# Changing a minibinder against a Curtobacterium XRE regulator

The starting design is an 86-residue minibinder that sets two helices and a loop against a DNA-binding XRE family transcriptional regulator from Curtobacterium.

Target sequence: MASNSVYSLAQLGAALKTARLKRGQTQAAIADLAGVQRQWLVQLENGRLPNPSLQKVFAVVETLGLTLALADDDDGADVR

Starting design: MSEEEEEEERLERDLAFDEAYNAADEIVRREFVRELAPRIGRRRAARLVNAVLLQVDPDDFESAASFEELVRLLEERVRRILRRLQ

The binder's first helix presents acidic side chains to the target's Lys17, Arg20, Arg38 and Arg48. Its second helix rests against target Gln39, Trp40 and Gln43, and the following loop meets target Arg38. Every structure and outcome here is computed, not measured. Each round changes binder residues in the baseline, the best design so far.

## Round 1

Are Leu15Asn and Asp18Leu a gain, a loss or a wash?

A large predicted loss. In the first helix, Leu15 rests on target Gly24 and Thr26, while Asp18 forms salt bridges with target Arg20 and Arg38. The variant has no reliable placement, and neither change can be blamed alone.

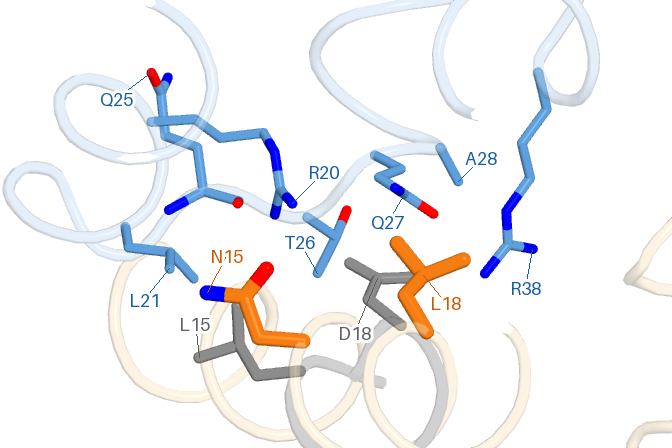
Leu15Asn and Asp18Leu overlaid on the baseline pose near target Arg20, Thr26 and Arg38, with old side chains gray, new ones orange and target residues blue. In every panel, a dashed line is a polar contact in that particular model; a bond that most other predictions lack is treated as absent in the text.

## Round 2

How would Glu62Trp alter the interaction?

It is predicted to weaken it. Glu62, in the binder's loop, pairs with target Arg38. Tryptophan finds no lasting contact, suggesting that bulk cannot replace the salt bridge.

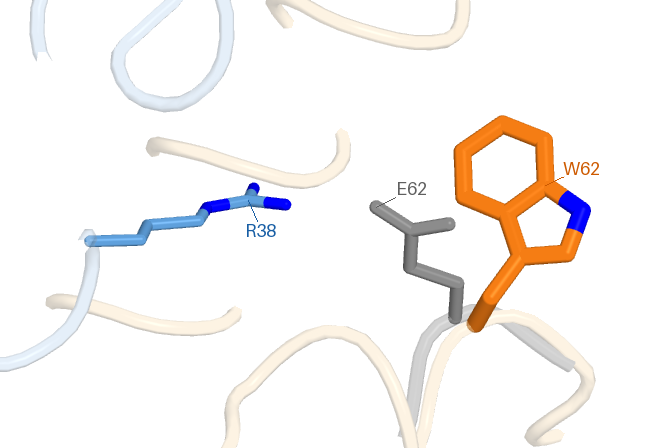
Glu62Trp with target Arg38.

## Round 3

Is Asn22Ser affinity-enhancing, affinity-reducing or neutral?

Affinity-enhancing in the prediction, so it joins the baseline. Asn22, in the first helix, hydrogen-bonds to target Gln27, whereas the smaller serine only grazes target Gln27, Val42 and Asn46. These contacts do not explain the gain.

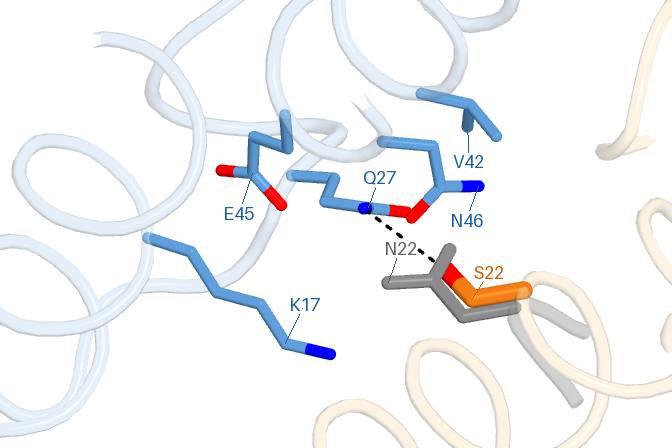
Asn22Ser among target Gln27, Val42 and Asn46.

## Round 4

Should Asp18Leu and Glu62Asp go forward?

No; predicted binding falls sharply. Both original residues pair with target Arg38. One change removes a charge, the other shortens an acid's reach, and the variant's position on the target becomes uncertain.

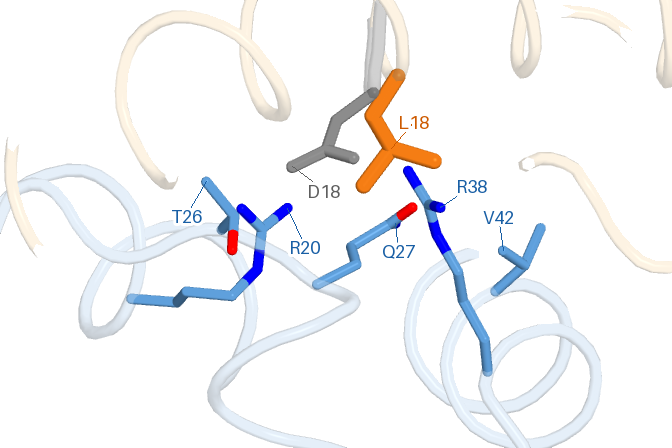
Asp18Leu overlaid on the baseline pose near target Arg20, Gln27 and Arg38.

## Round 5

A quick check on Leu11Thr with Asn50Glu: gain, loss or wash?

A predicted loss. Binder position 11 only brushes target Gly24 and Thr26 either way. In the second helix, Asn50 hydrogen-bonds to target Arg48 and, through its backbone, Gln43; glutamate merely rests against that arginine. Binder Tyr21 and Asp25 also lose their bonds to target Gln39, which new contacts elsewhere apparently fail to offset.

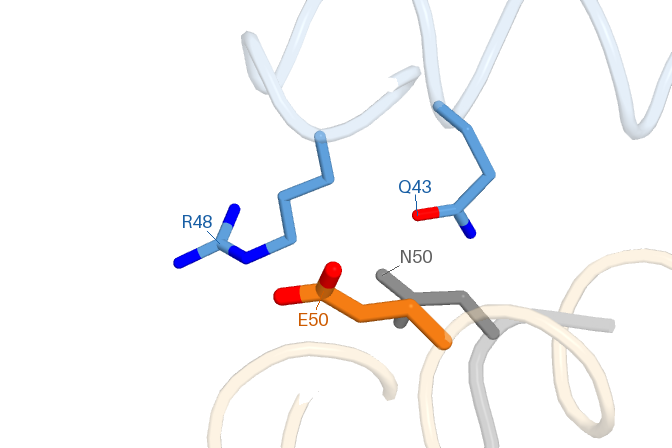
Asn50Glu beside target Gln43 and Arg48.

## Round 6

What would Asp18Asn do to the interaction?

It would greatly weaken modelled binding. Asparagine keeps aspartate's size but lacks its charge, and no dependable pose emerges. This points to the salt bridges with target Arg20 and Arg38 as an anchor.

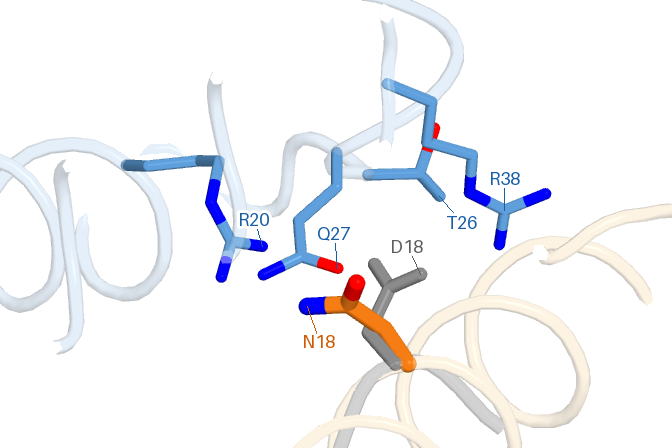
Asp18Asn overlaid on the baseline pose near target Arg20 and Arg38.

## Round 7

Does Pro58Glu enhance affinity, reduce it or leave it alone?

It strongly reduces predicted affinity. Pro58 nestles against target Arg38 and Gln39, and the variant cannot be placed with confidence. Although an acid might seem suited to arginine, proline's rigid ring may be needed to shape the binder's loop.

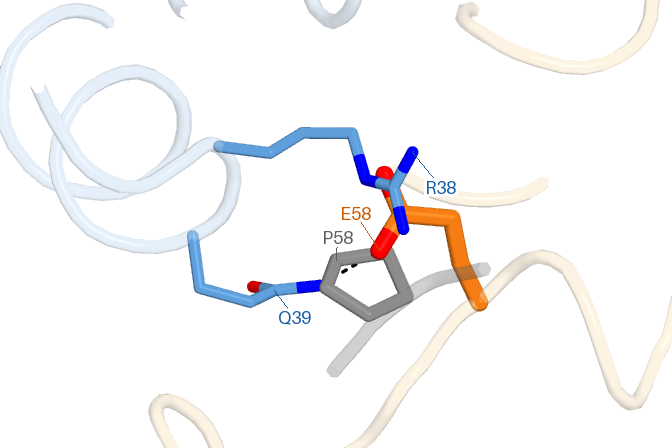
Pro58Glu with target Arg38 and Gln39.

## Round 8

Do Tyr21Phe and Glu62Asp belong in affinity maturation?

No; they undermine predicted binding. In the first helix, Phe21 still touches target Val42 but lacks the hydroxyl for tyrosine's bond to target Gln39. The shorter Asp62 loses the salt bridge to target Arg38. Either loss could matter.

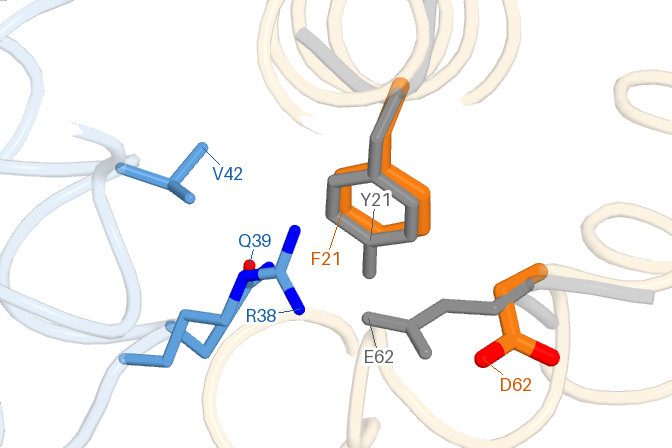
Tyr21Phe and Glu62Asp with target Arg38, Gln39 and Val42.

## Round 9

Is Leu15Ser a gain, a loss or a wash?

A large computed loss. Leu15 lies against Thr26 in a target loop, and with serine the binder finds no convincing pose. A small polar side chain probably cannot supply leucine's nonpolar packing.

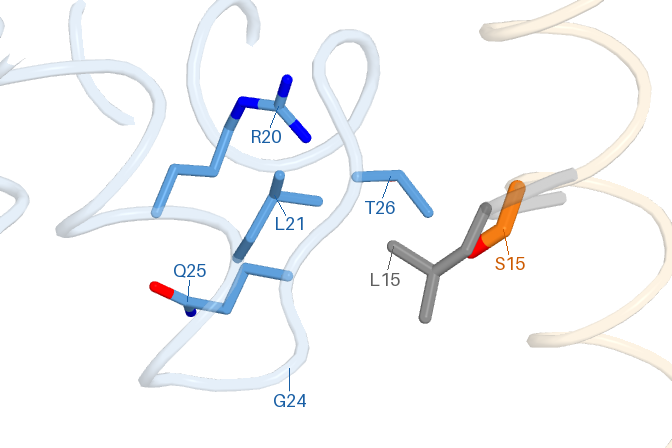
Leu15Ser near target Gly24, Gln25 and Thr26.

## Round 10

How would Arg29Tyr affect the interaction?

It is predicted to strengthen it greatly, and it enters the baseline. Arg29, in the first helix, holds a positive charge close to target Arg48. Tyrosine keeps the packing and presumably relieves the repulsion, and aromatic rings generally suit arginine. Binder Asp25 and the Ser22 backbone also gain hydrogen bonds to target Asn46.

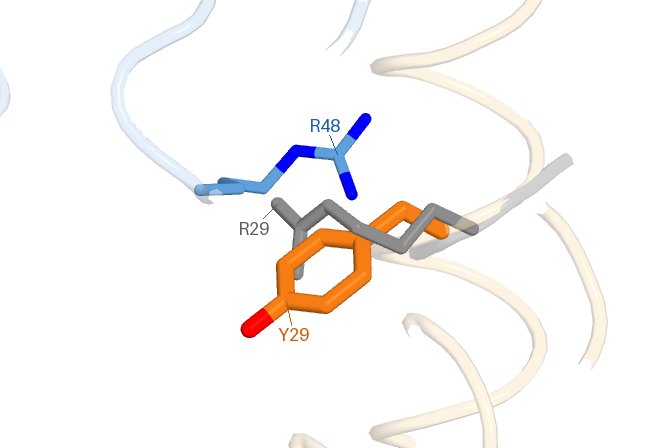
Arg29Tyr beside target Arg48.

## Round 11

Are Asp25Asn and Asn50Asp together enhancing, reducing or neutral?

They enhance predicted affinity, and both are kept. In the first helix, Asn25 retains contact with target Gln39 and Val42 but gives up the Asn46 hydrogen bond and Arg48 salt bridge. Binder Asp50 now packs against target Arg48 instead of hydrogen-bonding to it. The pair moves a negative charge between helices, but the contacts do not clearly explain the benefit.

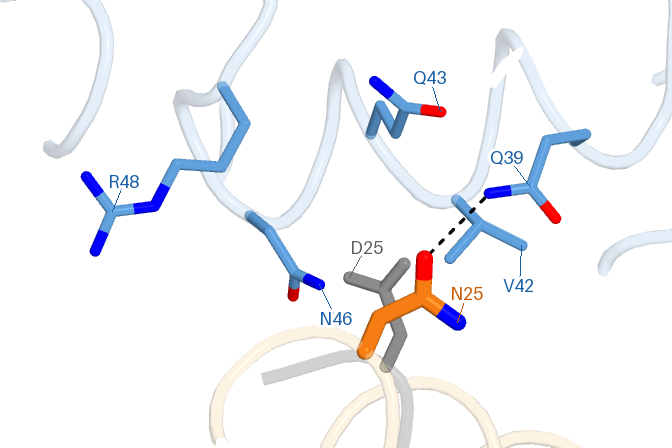
Asp25Asn among target Gln39, Val42, Asn46 and Arg48.

## Round 12

Should Asn25Arg and Tyr29Arg be adopted?

No; computed binding is far weaker. Asn25 bonds to target Gln39 and Tyr29 leans on target Arg48, while the variant has no trustworthy pose. Added positive charge near that arginine is a plausible cause.

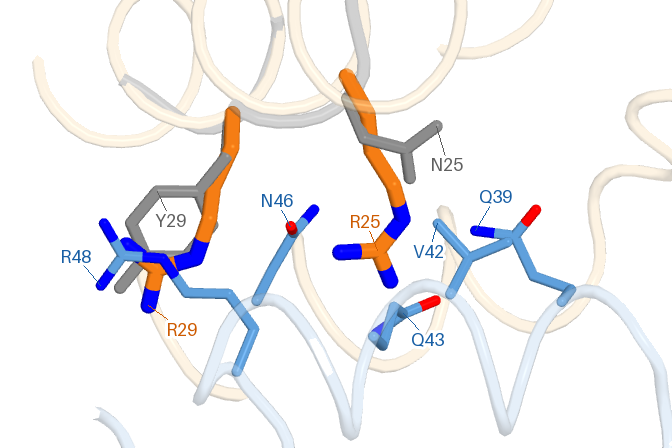
Asn25Arg and Tyr29Arg overlaid on the baseline pose near target Gln39 and Arg48.

## Round 13

Glu26His with Tyr29Asn: gain, loss or wash?

A large predicted loss. Glu26, in the first helix, touches target Asn46 and forms a salt bridge with target Arg48; histidine holds no steady contact. Asn29 still meets that arginine, though without a ring. The two effects cannot be separated.

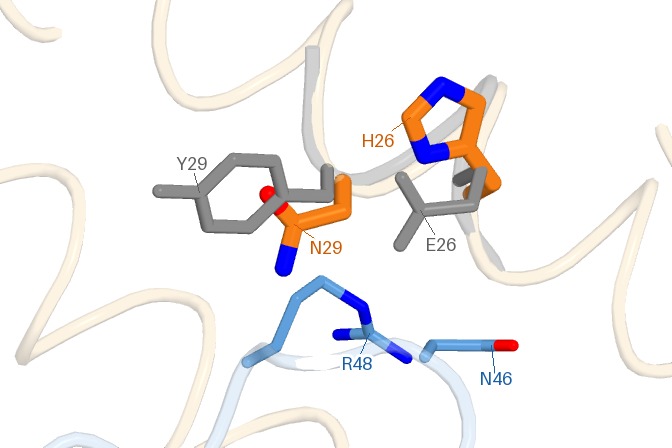
Glu26His and Tyr29Asn with target Asn46 and Arg48.

## Round 14

How would Asn25Ser and Tyr29Met shift the interaction?

They are expected to weaken it. Met29 still lies against target Arg48, but Ser25 loses the bond to target Gln39 and only skims Val42 and Asn46. Serine may be too short, or the tyrosine ring may be missed.

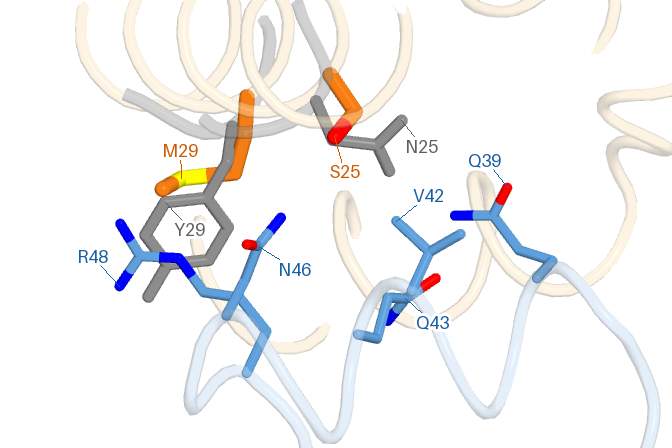
Asn25Ser and Tyr29Met with target Gln39, Val42 and Arg48.

## Round 15

Where does Asp18Thr fall: enhancing, reducing or neutral?

It sharply reduces modelled affinity. Threonine touches target Gln27 but loses the bond to its backbone and the salt bridges to target Arg20 and Arg38. Binder Glu19 picks up target Arg20, apparently without compensating.

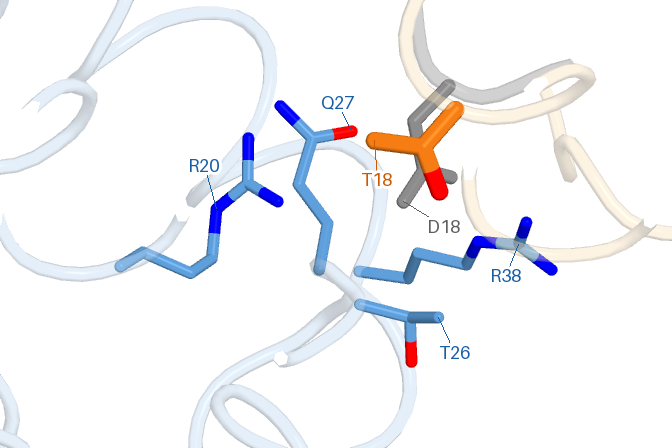
Asp18Thr among target Arg20, Gln27 and Arg38.

## Round 16

Is Asp18Gln worth carrying forward?

No; predicted binding drops steeply. Glutamine preserves the packing against target Thr26 and Gln27, and even the bond to the latter's backbone. The salt bridges disappear, which again implicates the negative charge.

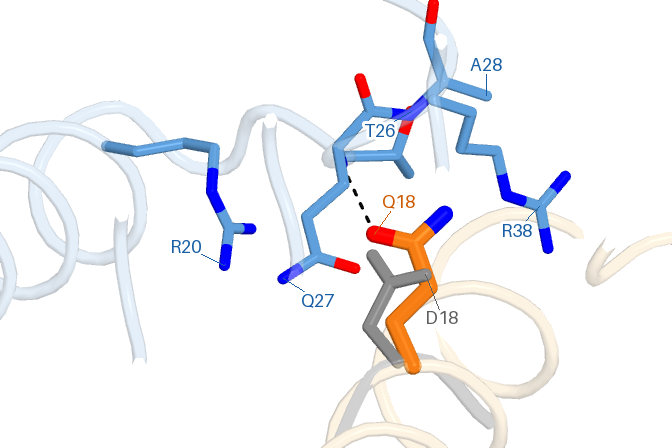
Asp18Gln among target Arg20, Thr26, Gln27 and Arg38.

## Round 17

Is Asn25Arg alone a gain, a loss or a wash?

A large predicted loss, even with Tyr29 in place. Arginine leaves target Gln39 and Val42 for Gln43 and Arg48, where like charges probably repel. Binder Tyr21 and Ser22 also lose their respective bonds to target Gln39 and Gln27.

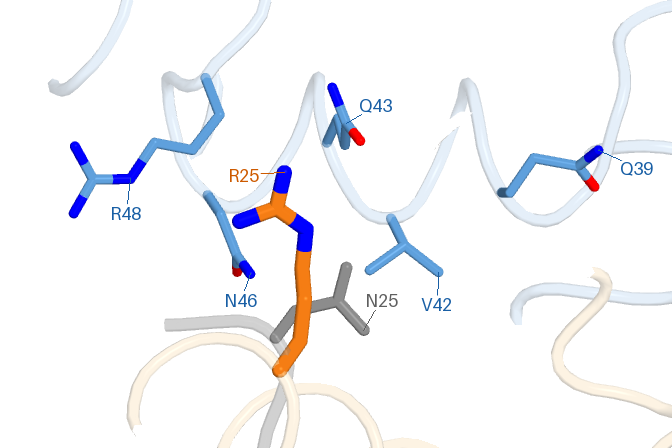
Asn25Arg among target Gln39, Gln43 and Arg48.

## Round 18

What would Asp14Ser and Asp18Gln do to the interaction?

They would weaken it greatly, by prediction. Asp14, in the first helix, only grazes target Thr26, while Asp18 pairs with target Arg20 and Arg38. No reliable pose results, and Asp18Gln is already costly alone.

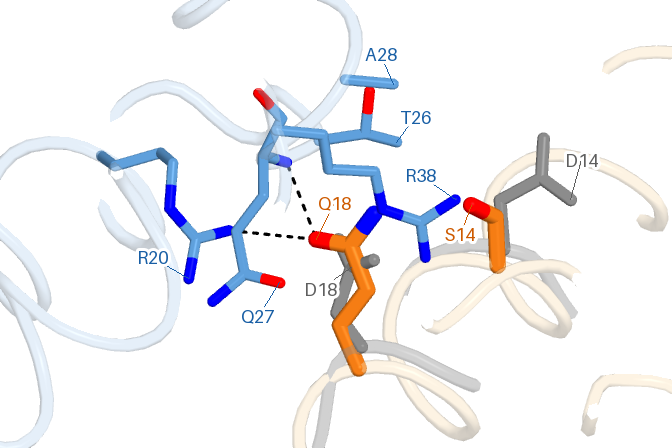
Asp14Ser and Asp18Gln with target Arg20, Thr26 and Arg38.

## Round 19

Should Asp18Thr and Glu26Leu go into affinity maturation?

No; they severely undermine computed binding. They remove acids that pair with target Arg20, Arg38 and Arg48, leaving the placement uncertain. Since Asp18Thr is damaging alone, the share due to Glu26Leu is unknown.

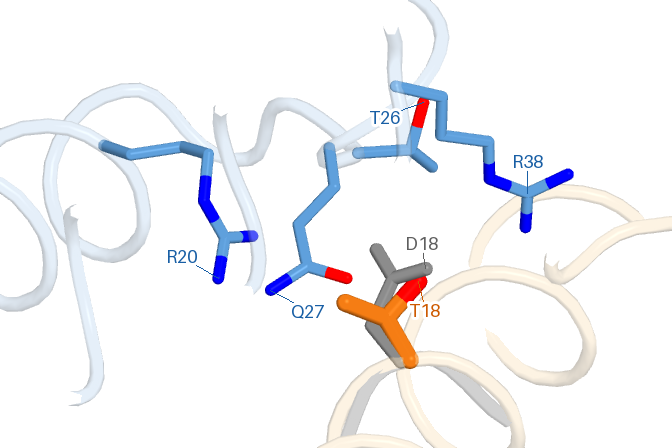
Asp18Thr overlaid on the baseline pose near target Arg20, Gln27 and Arg38.

## Which design comes out best?

The best design carries Asn22Ser, Asp25Asn, Arg29Tyr and Asn50Asp. It is predicted to bind far better than the start, with a confidently modelled interface.

Final design: MSEEEEEEERLERDLAFDEAYSAANEIVYREFVRELAPRIGRRRAARLVDAVLLQVDPDDFESAASFEELVRLLEERVRRILRRLQ

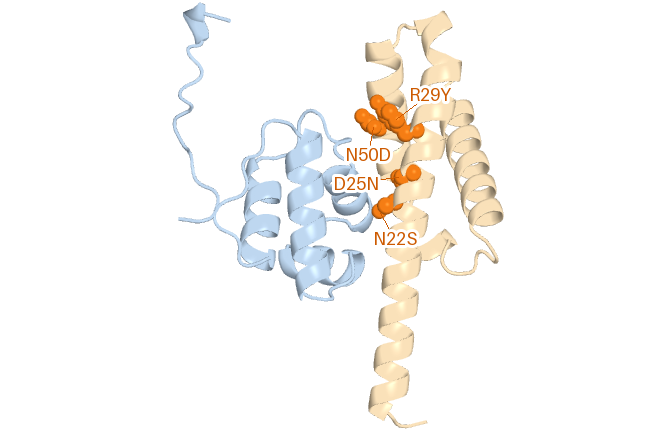
The final complex, with the target pale blue, the binder pale orange and side chains that differ from the start as orange spheres.

## What does this target want from a binder?

The predictions favor aspartate at binder position 18, facing target Arg20 and Arg38; every neutral replacement tried fares far worse. They also favor nonpolar Leu15 against target Thr26, and rigid Pro58 with acidic Glu62 at target Arg38.

Near target Arg48, they prefer aromatic Tyr29 to arginine, and earlier in the same helix, small Ser22 to asparagine. Support for the binder's Tyr21 hydroxyl, acidic Glu26 and the combination of Asn25 with Asp50 is less direct, coming from paired changes.

What they discourage is positive charge at binder positions 25 and 29, a small polar residue at 15, and loss of the salt bridges at 18 and 62. Adding an acid near a target arginine is not enough in itself, as Pro58Glu suggests.